# Substitutions in a minibinder against a DUF6898 protein

How can a helical binder hold a surface that is partly greasy and partly charged? This site, on a DUF6898 domain-containing protein from Caenispirillum, sets strands with hydrophobic side chains and exposed backbone beside a helix rich in arginine and lysine. Covering polar groups costs them their water, so a binder must offer something in return.

Target sequence: MAARQPGDVLFEITYQGNVARCSAIDVATNTEVSIVAPATYSRFTLQQNALRKLNRALEAKGQGGR

Starting binder, 80 residues: SEEFIKKIQSIGQRAVDEVKRIGVENVGKELFDLLLGPLSILQEYVIKSDPKSPLTQEAFDLIDELSDVYIAVLDYRANN

Folding the sequences together gives this model.
Amino acid sequence: MAARQPGDVLFEITYQGNVARCSAIDVATNTEVSIVAPATYSRFTLQQNALRKLNRALEAKGQGGR
Amino acid sequence: SEEFIKKIQSIGQRAVDEVKRIGVENVGKELFDLLLGPLSILQEYVIKSDPKSPLTQEAFDLIDELSDVYIAVLDYRANN
Repeated sequence: MAARQPGDVLFEITYQGNVARCSAIDVATNTEVSIVAPATYSRFTLQQNALRKLNRALEAKGQGGR
Repeated sequence: SEEFIKKIQSIGQRAVDEVKRIGVENVGKELFDLLLGPLSILQEYVIKSDPKSPLTQEAFDLIDELSDVYIAVLDYRANN
């Protein structure tokens, strides 16, 4: 469990009915994205979807890269 | 099956455009539910597809936009 490290990503999952919302926050840049998906998705899948969106957002800002 | 995904993307994009046009405060149950169909179908598709393919990348873009719009409606309802 890693938090408050450079390059760390924080995840938050909340549920409303049959839908889950998962947020991913890149700690270094304070960039936050959120996704929604069926509540039946595993935590791993929700986090992977949110991380994908986060990485695409970081790449668009020119700060993700390789 | 790529033809089907493109049709789903068209439906999803039209729903996104409609929410943006009328505003989150005017989204009824039918339009709100219409966002979920394309969203879940595309999310299932990208799990099984090549993440580097152009069609998958287009699906990622629309998934992100559908998510943003759906969340905006949720946030409006939570505050009202």

Every structure and binding effect described here comes from a predictive model, with no laboratory measurement behind it. All substitutions are in the binder, whose second and third helices face the target. Each variant is compared with its parent, the best design up to that point.

## F60Y+D68N

Would F60Y+D68N hurt the binder's grip? Yes, it is predicted to weaken binding, and the parent stays. On helix 3, F60 lies against the target's R52 and R56, while D68 forms a salt bridge with its K53. Tyrosine adds a hydroxyl and asparagine removes a charge. The variant has no reliable placement, and either change could be responsible.

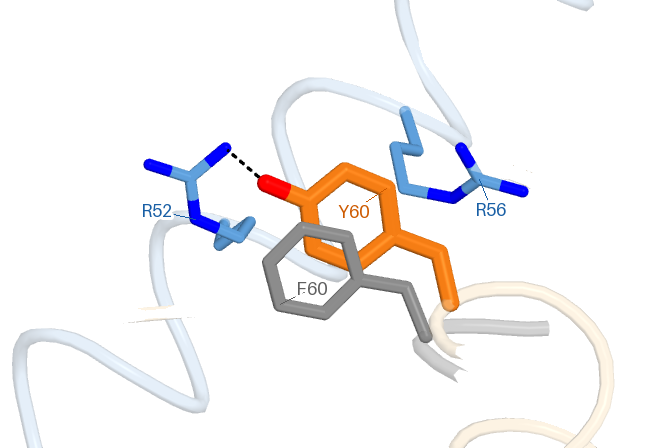
F60Y beside the target's R52 and R56, with the old side chain gray, the new one orange and target residues blue. Dashes in these pictures mark polar contacts in a single prediction; only those that persist from model to model count as bonds in the text.

## D64Y+I71Q

Will the target be bound less tightly after D64Y+I71Q? Yes, far less tightly in the prediction, so both are dropped. On helix 3, D64 pairs with the target's R52 and R56, and I71 rests on its strand residues R21, S34, I35 and V36. No dependable complex emerges, plausibly because both an acid and a hydrophobic contact are gone.

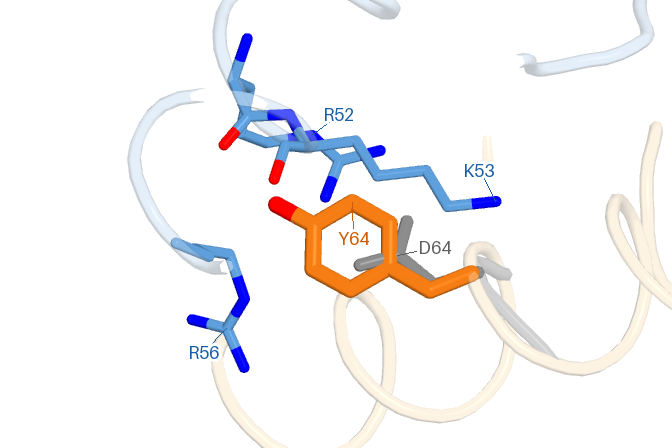
D64Y, laid onto the parent's pose, with the target's R52, K53 and R56.

## I71S

Is binding preserved with I71S? No, predicted binding is reduced, and I71 stays. Serine is small and polar, and probably cannot cover the target's I35 and V36 as isoleucine does. The model no longer settles on a position for the binder.

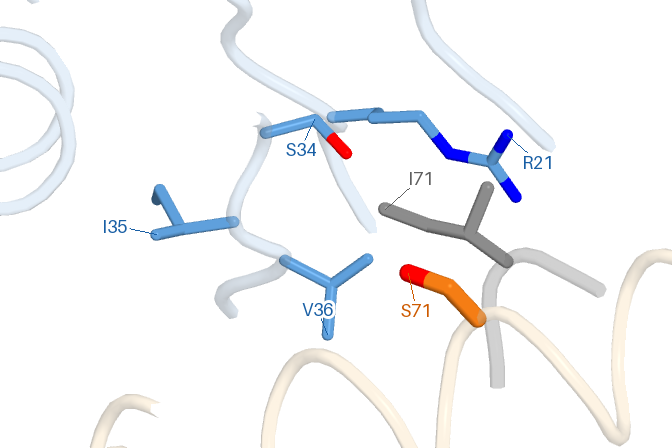
I71S with the target's R21, S34, I35 and V36.

## L74M

Does binding rise after L74M? Yes, computed binding rises, and this variant becomes the parent. L74, on helix 3, only grazes the target's Q16 and R21; the more flexible methionine grazes Q16 and V36. Such faint contacts do not explain the gain.

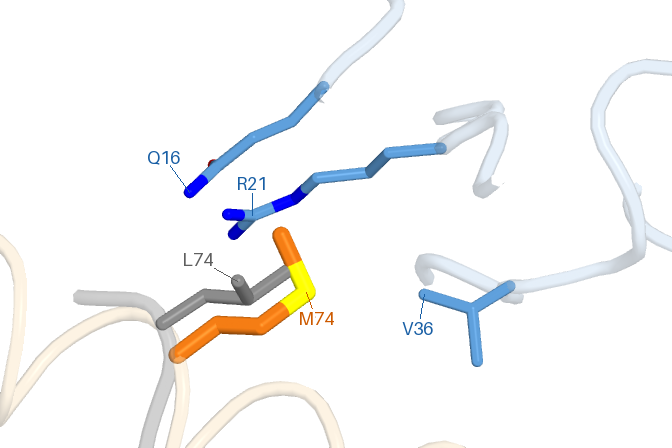
L74M near the target's Q16, R21 and V36.

## F60L+S67T

Is F60L+S67T bad news? Yes, predicted binding suffers badly, and neither is kept. Leucine removes the ring beside the target's arginines, and threonine adds a methyl where S67, on helix 3, meets the target's I35. With the binding geometry now uncertain, the two effects cannot be separated.

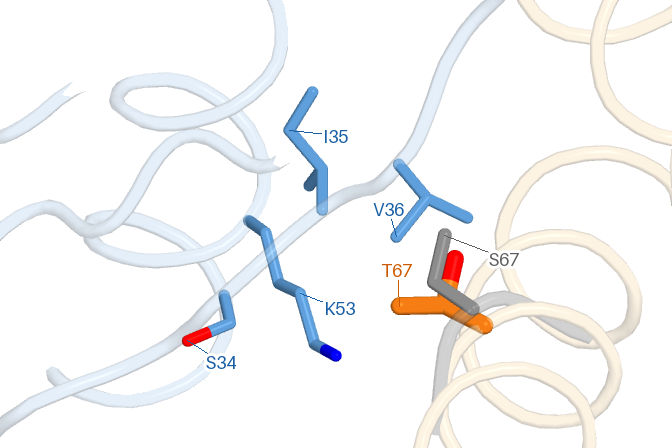
S67T with the target's S34, I35, V36 and K53.

## Q43N+I71F

If the parent acquires Q43N+I71F, which way does binding move? Steeply downward, the model predicts, so the parent stands. Q43, on helix 2, hydrogen-bonds to the target's V36 backbone and touches its Y41. Asparagine may fall short, while phenylalanine may crowd the strand that I71 covers. No trustworthy structure is available to decide.

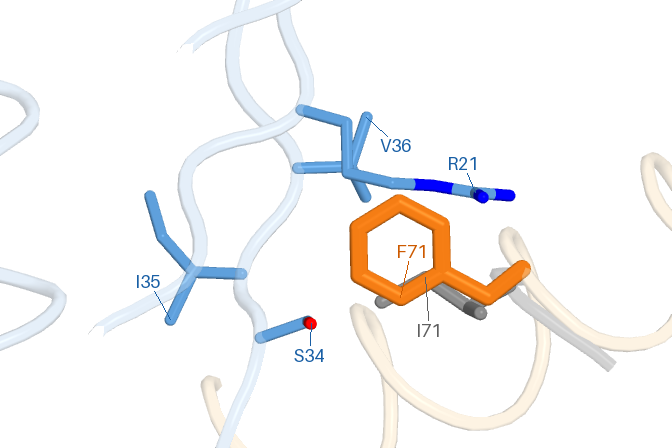
I71F with the target's R21, S34, I35 and V36.

## S67V+I71Q

Would S67V+I71Q loosen the binder's hold? Yes, predicted binding weakens greatly, and the pair is discarded. Both positions touch the target's I35 in the parent. Valine adds bulk at one and glutamine brings polarity to the other, and the model cannot place the result with assurance.

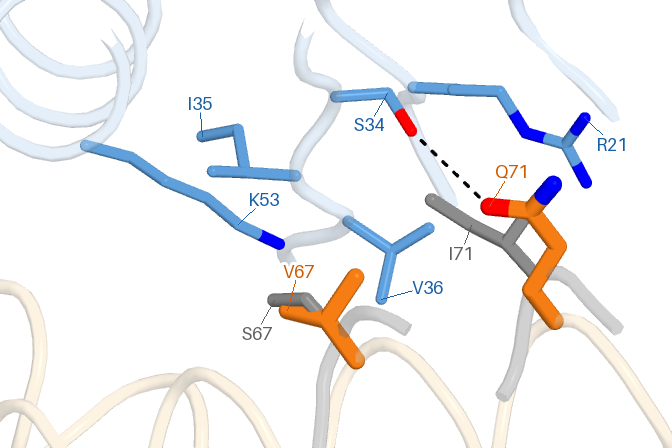
S67V+I71Q with the target's R21, S34, I35, V36 and K53.

## S67V

Will the target be held less tightly after S67V alone? Yes, much less tightly by prediction, and S67 stays. This substitution suffices to leave the docking unresolved, even with I71 intact. Valine, like threonine, branches right next to the backbone, a shape that may fit poorly against the target's I35. It also cannot hydrogen-bond through its side chain.

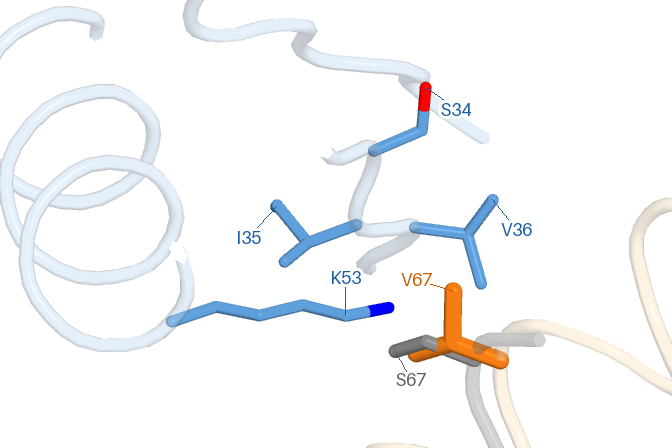
S67V with the target's S34, I35, V36 and K53.

## L39H

Does binding survive L39H intact? No, it is predicted to decline, and the parent is retained. L39, on helix 2, leans on the target's V36. Histidine hydrogen-bonds to the V36 backbone and Y41, and touches A37 and P38. However, the binder's Q43 trades its V36 bond for one to the target's N49, while binder S40 leaves P38 and F60 leaves R56. The new contacts seem to come at the expense of existing ones.

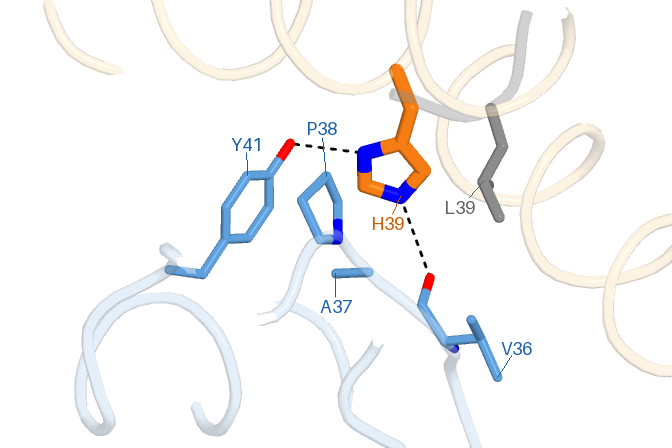
L39H with the target's V36, A37, P38 and Y41.

## L36F+F60W

Does binding increase with L36F+F60W? Yes, it rises in the model, and both pass into the new parent. On helix 2, the binder's L36 touches only the target's V19, whereas phenylalanine also reaches A37 and P38. Tryptophan at 60 keeps the target's R52 and exchanges R56 for N49. The binder's I47 gains the target's Y41, while its Q57 loses a hydrogen bond to R56. Broader rings plausibly cover more surface, though neither earns the credit alone.

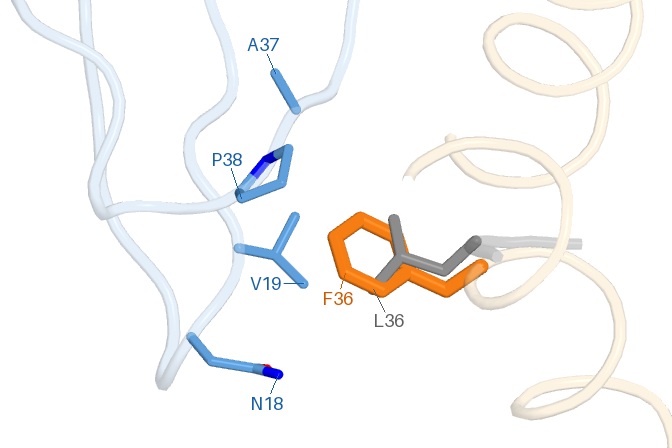
L36F with the target's N18, V19, A37 and P38.

## F36N+D64L

Does F36N+D64L spell trouble? Yes, computed binding suffers heavily, and both are rejected. Asparagine puts a polar amide on the target's hydrophobic V19, A37 and P38, while leucine puts hydrocarbon where D64 balances R52 and R56. Either mismatch might explain why no convincing complex forms.

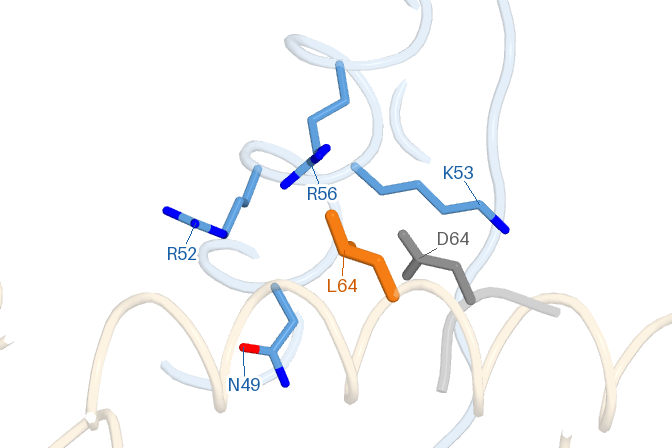
D64L with the target's N49, R52, K53 and R56.

## W60Y+Y70F

Where would W60Y+Y70F take binding? Downward, by prediction, so the parent remains. Tyrosine at 60 keeps the target's R52 but loses N49. On helix 3, phenylalanine at 70 contacts the target's V19 and V36 just as tyrosine does. The smaller ring at 60 is a reasonable suspect, but the missing hydroxyl at 70 could also matter.

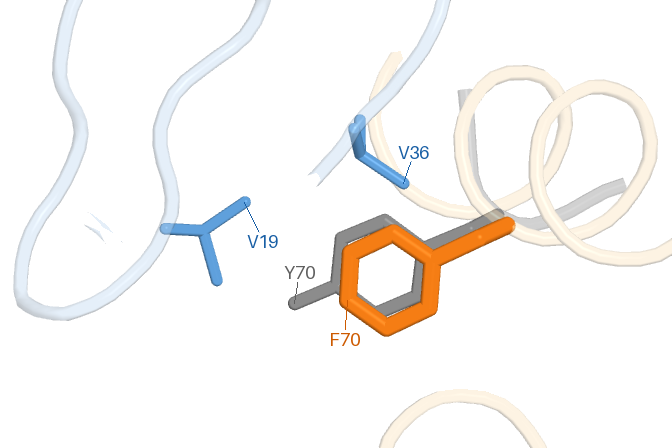
Y70F with the target's V19 and V36.

## I47F+D64E

Would I47F+D64E hurt the grip? Yes, the model expects weaker binding, and neither is adopted. Phenylalanine at 47, on helix 2, keeps the target's Y41 and adds T45. The longer glutamate retains the salt bridges to R52 and R56. The binder's Q43 gains a bond to the target's N49 and loses A37. These contacts offer no clear reason for the decline.

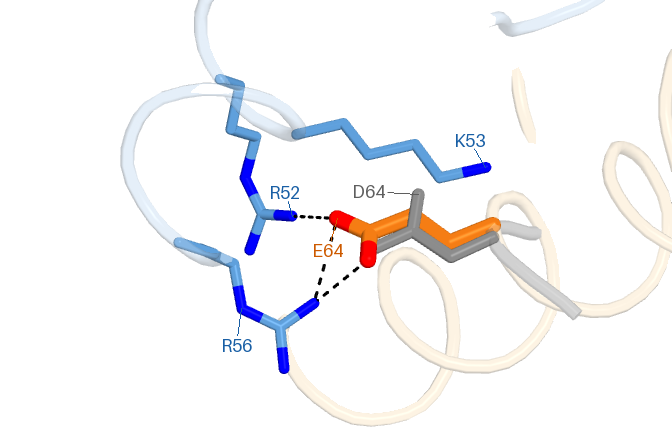
D64E with the target's R52, K53 and R56.

## E44D+D64N

Is the target bound less tightly after E44D+D64N? Yes, less tightly as modelled, and the parent is unchanged. E44, on helix 2, only brushes the target's Y41, while the shorter aspartate hydrogen-bonds to it. Asparagine at 64 still touches the target's K53 but loses the salt bridges to R52 and R56. The missing charge probably outweighs the new bonds.

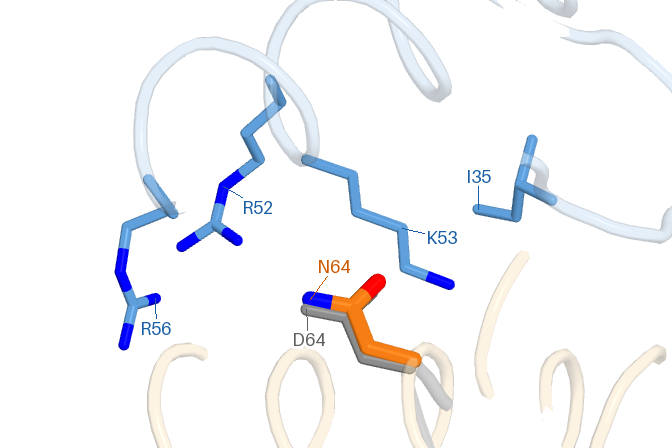
D64N with the target's I35, R52, K53 and R56.

## L39G+Y70I

Is binding maintained with L39G+Y70I? No, it is predicted to drop, so both are set aside. L39 and Y70 each rest on the target's V36, and neither replacement keeps a lasting contact. The binder shifts, making new contacts around the target's P38, Y41 and T45, while its F36 leaves V19, A37 and P38. Shrinking both side chains apparently unseats it from the strands.

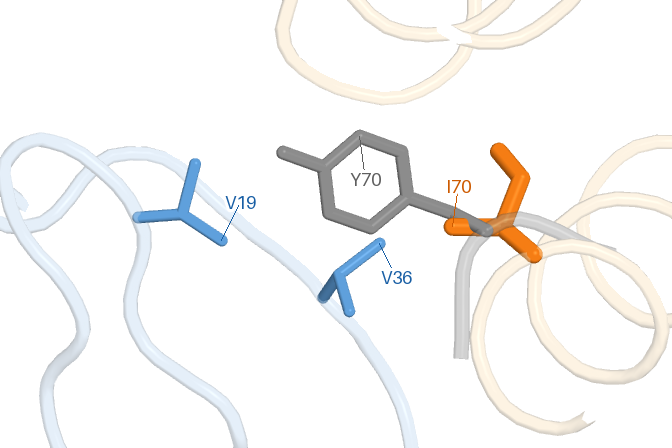
Y70I with the target's V19 and V36.

## F36G+W60L

Does binding go up after F36G+W60L? No, computed binding falls sharply, and the parent keeps its rings. Glycine leaves no side chain to cover the target's V19, A37 and P38, and leucine offers N49 and R52 no aromatic face. Together these losses plausibly explain why the binder finds no well-defined seat.

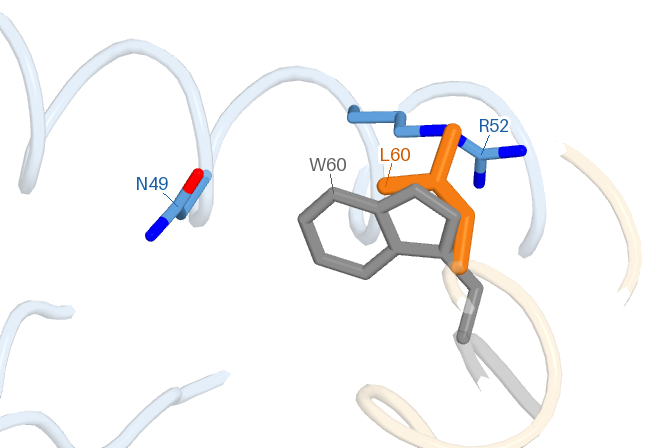
W60L with the target's N49 and R52.

## L39M+D64E

Is L39M+D64E bad for binding? Yes, very bad in the prediction, and neither is carried forward. Methionine stays hydrophobic beside the target's V36, and glutamate stays acidic beside R52 and R56, yet the model cannot commit to an arrangement. Both side chains are longer, so shape may matter as well as chemical class.

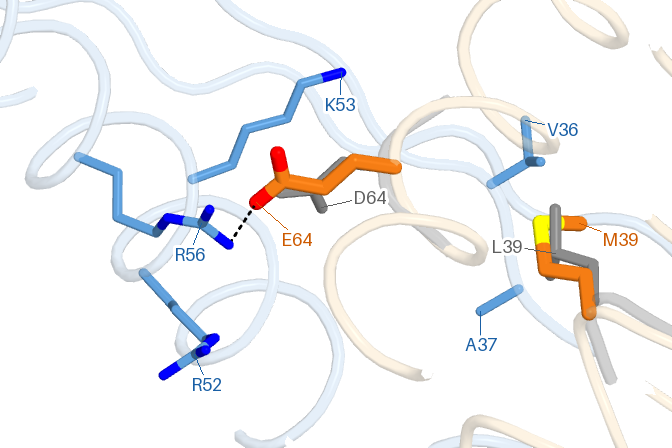
L39M+D64E with the target's V36, A37, R52, K53 and R56.

## S40T+I47M

Should the parent gain S40T+I47M, which way would binding go? Upward, the model predicts, making this the new parent. On helix 2, position 40 still meets the target's P38, and position 47 its Y41. Threonine's extra methyl or methionine's flexibility may improve the fit, but the unchanged partners leave the cause open.

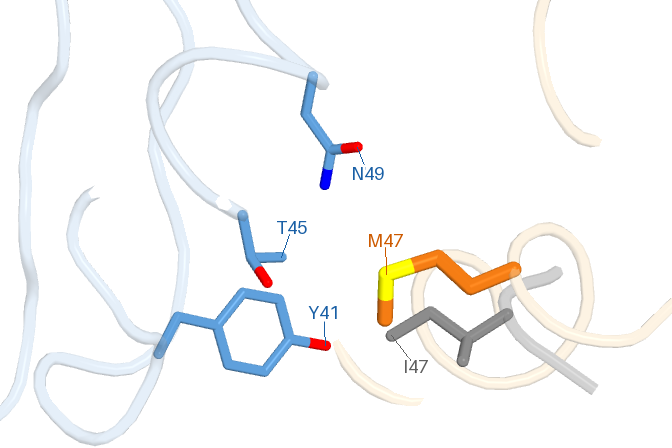
I47M with the target's Y41, T45 and N49.

## L39A+S67N

Would L39A+S67N hurt the binder's hold? No, it is predicted to improve it, and both are kept. Alanine gives up the contact with the target's V36, which the binder's F36 now touches. N67 lies against the target's I35 and V36 and hydrogen-bonds to the V36 backbone, while the binder's Q43 loses its bond there and its contacts with A37 and Y41. Asparagine, polar and unbranched next to the backbone, may suit this strand better than valine or threonine, although its effect is not isolated.

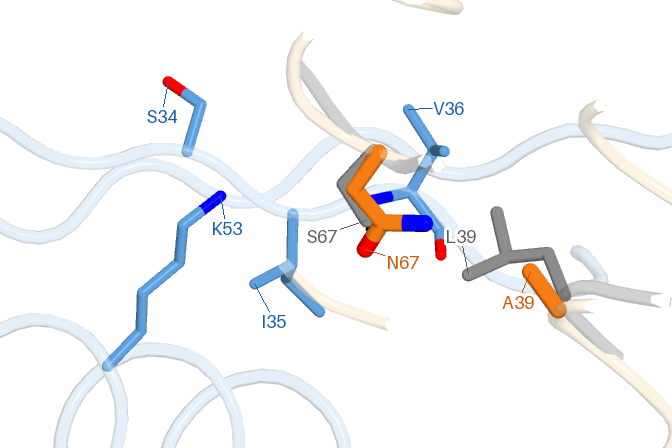
L39A+S67N with the target's S34, I35, V36 and K53.

## What the predictions favor

The best design carries L36F+L39A+S40T+I47M+F60W+S67N+L74M. It is predicted to bind far better than the starting binder, with a confidently modelled interface.

Final binder: SEEFIKKIQSIGQRAVDEVKRIGVENVGKELFDLLFGPATILQEYVMKSDPKSPLTQEAWDLIDELNDVYIAVMDYRANN

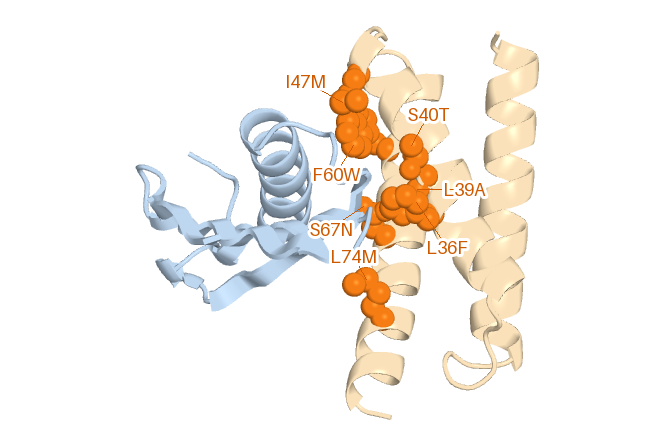
The final complex, with the target pale blue, the binder pale orange and side chains that differ from the start as orange spheres.

Over the target's strands, the predictions favor hydrophobic cover from the binder: F36 on V19, V36, A37 and P38, Y70 on V19 and V36, and I71 on S34, I35 and V36. Alongside, they favor a compact hydrogen-bonding side chain at 67, with asparagine engaging the target's V36 backbone and alanine accompanying it at 39. The binder's T40 meets the target's P38, and its E44 and M47 meet Y41. Methionine at 74 helps for reasons that remain unclear.

Against the target's basic residues, the favored design sets a broad ring, W60, on R52, and pairs acids with positive charges: D61 with R56, D64 with R52, D68 with K53 and D75 with R21.

The clearest things to avoid, each tested alone, are valine at 67, serine at 71 and histidine at 39. Paired substitutions also caution against shrinking the rings at 36, 60 and 70, and against replacing D64, even with glutamate. Extra contacts alone do not ensure better predicted binding, so judge each side chain by what it displaces as well as what it adds.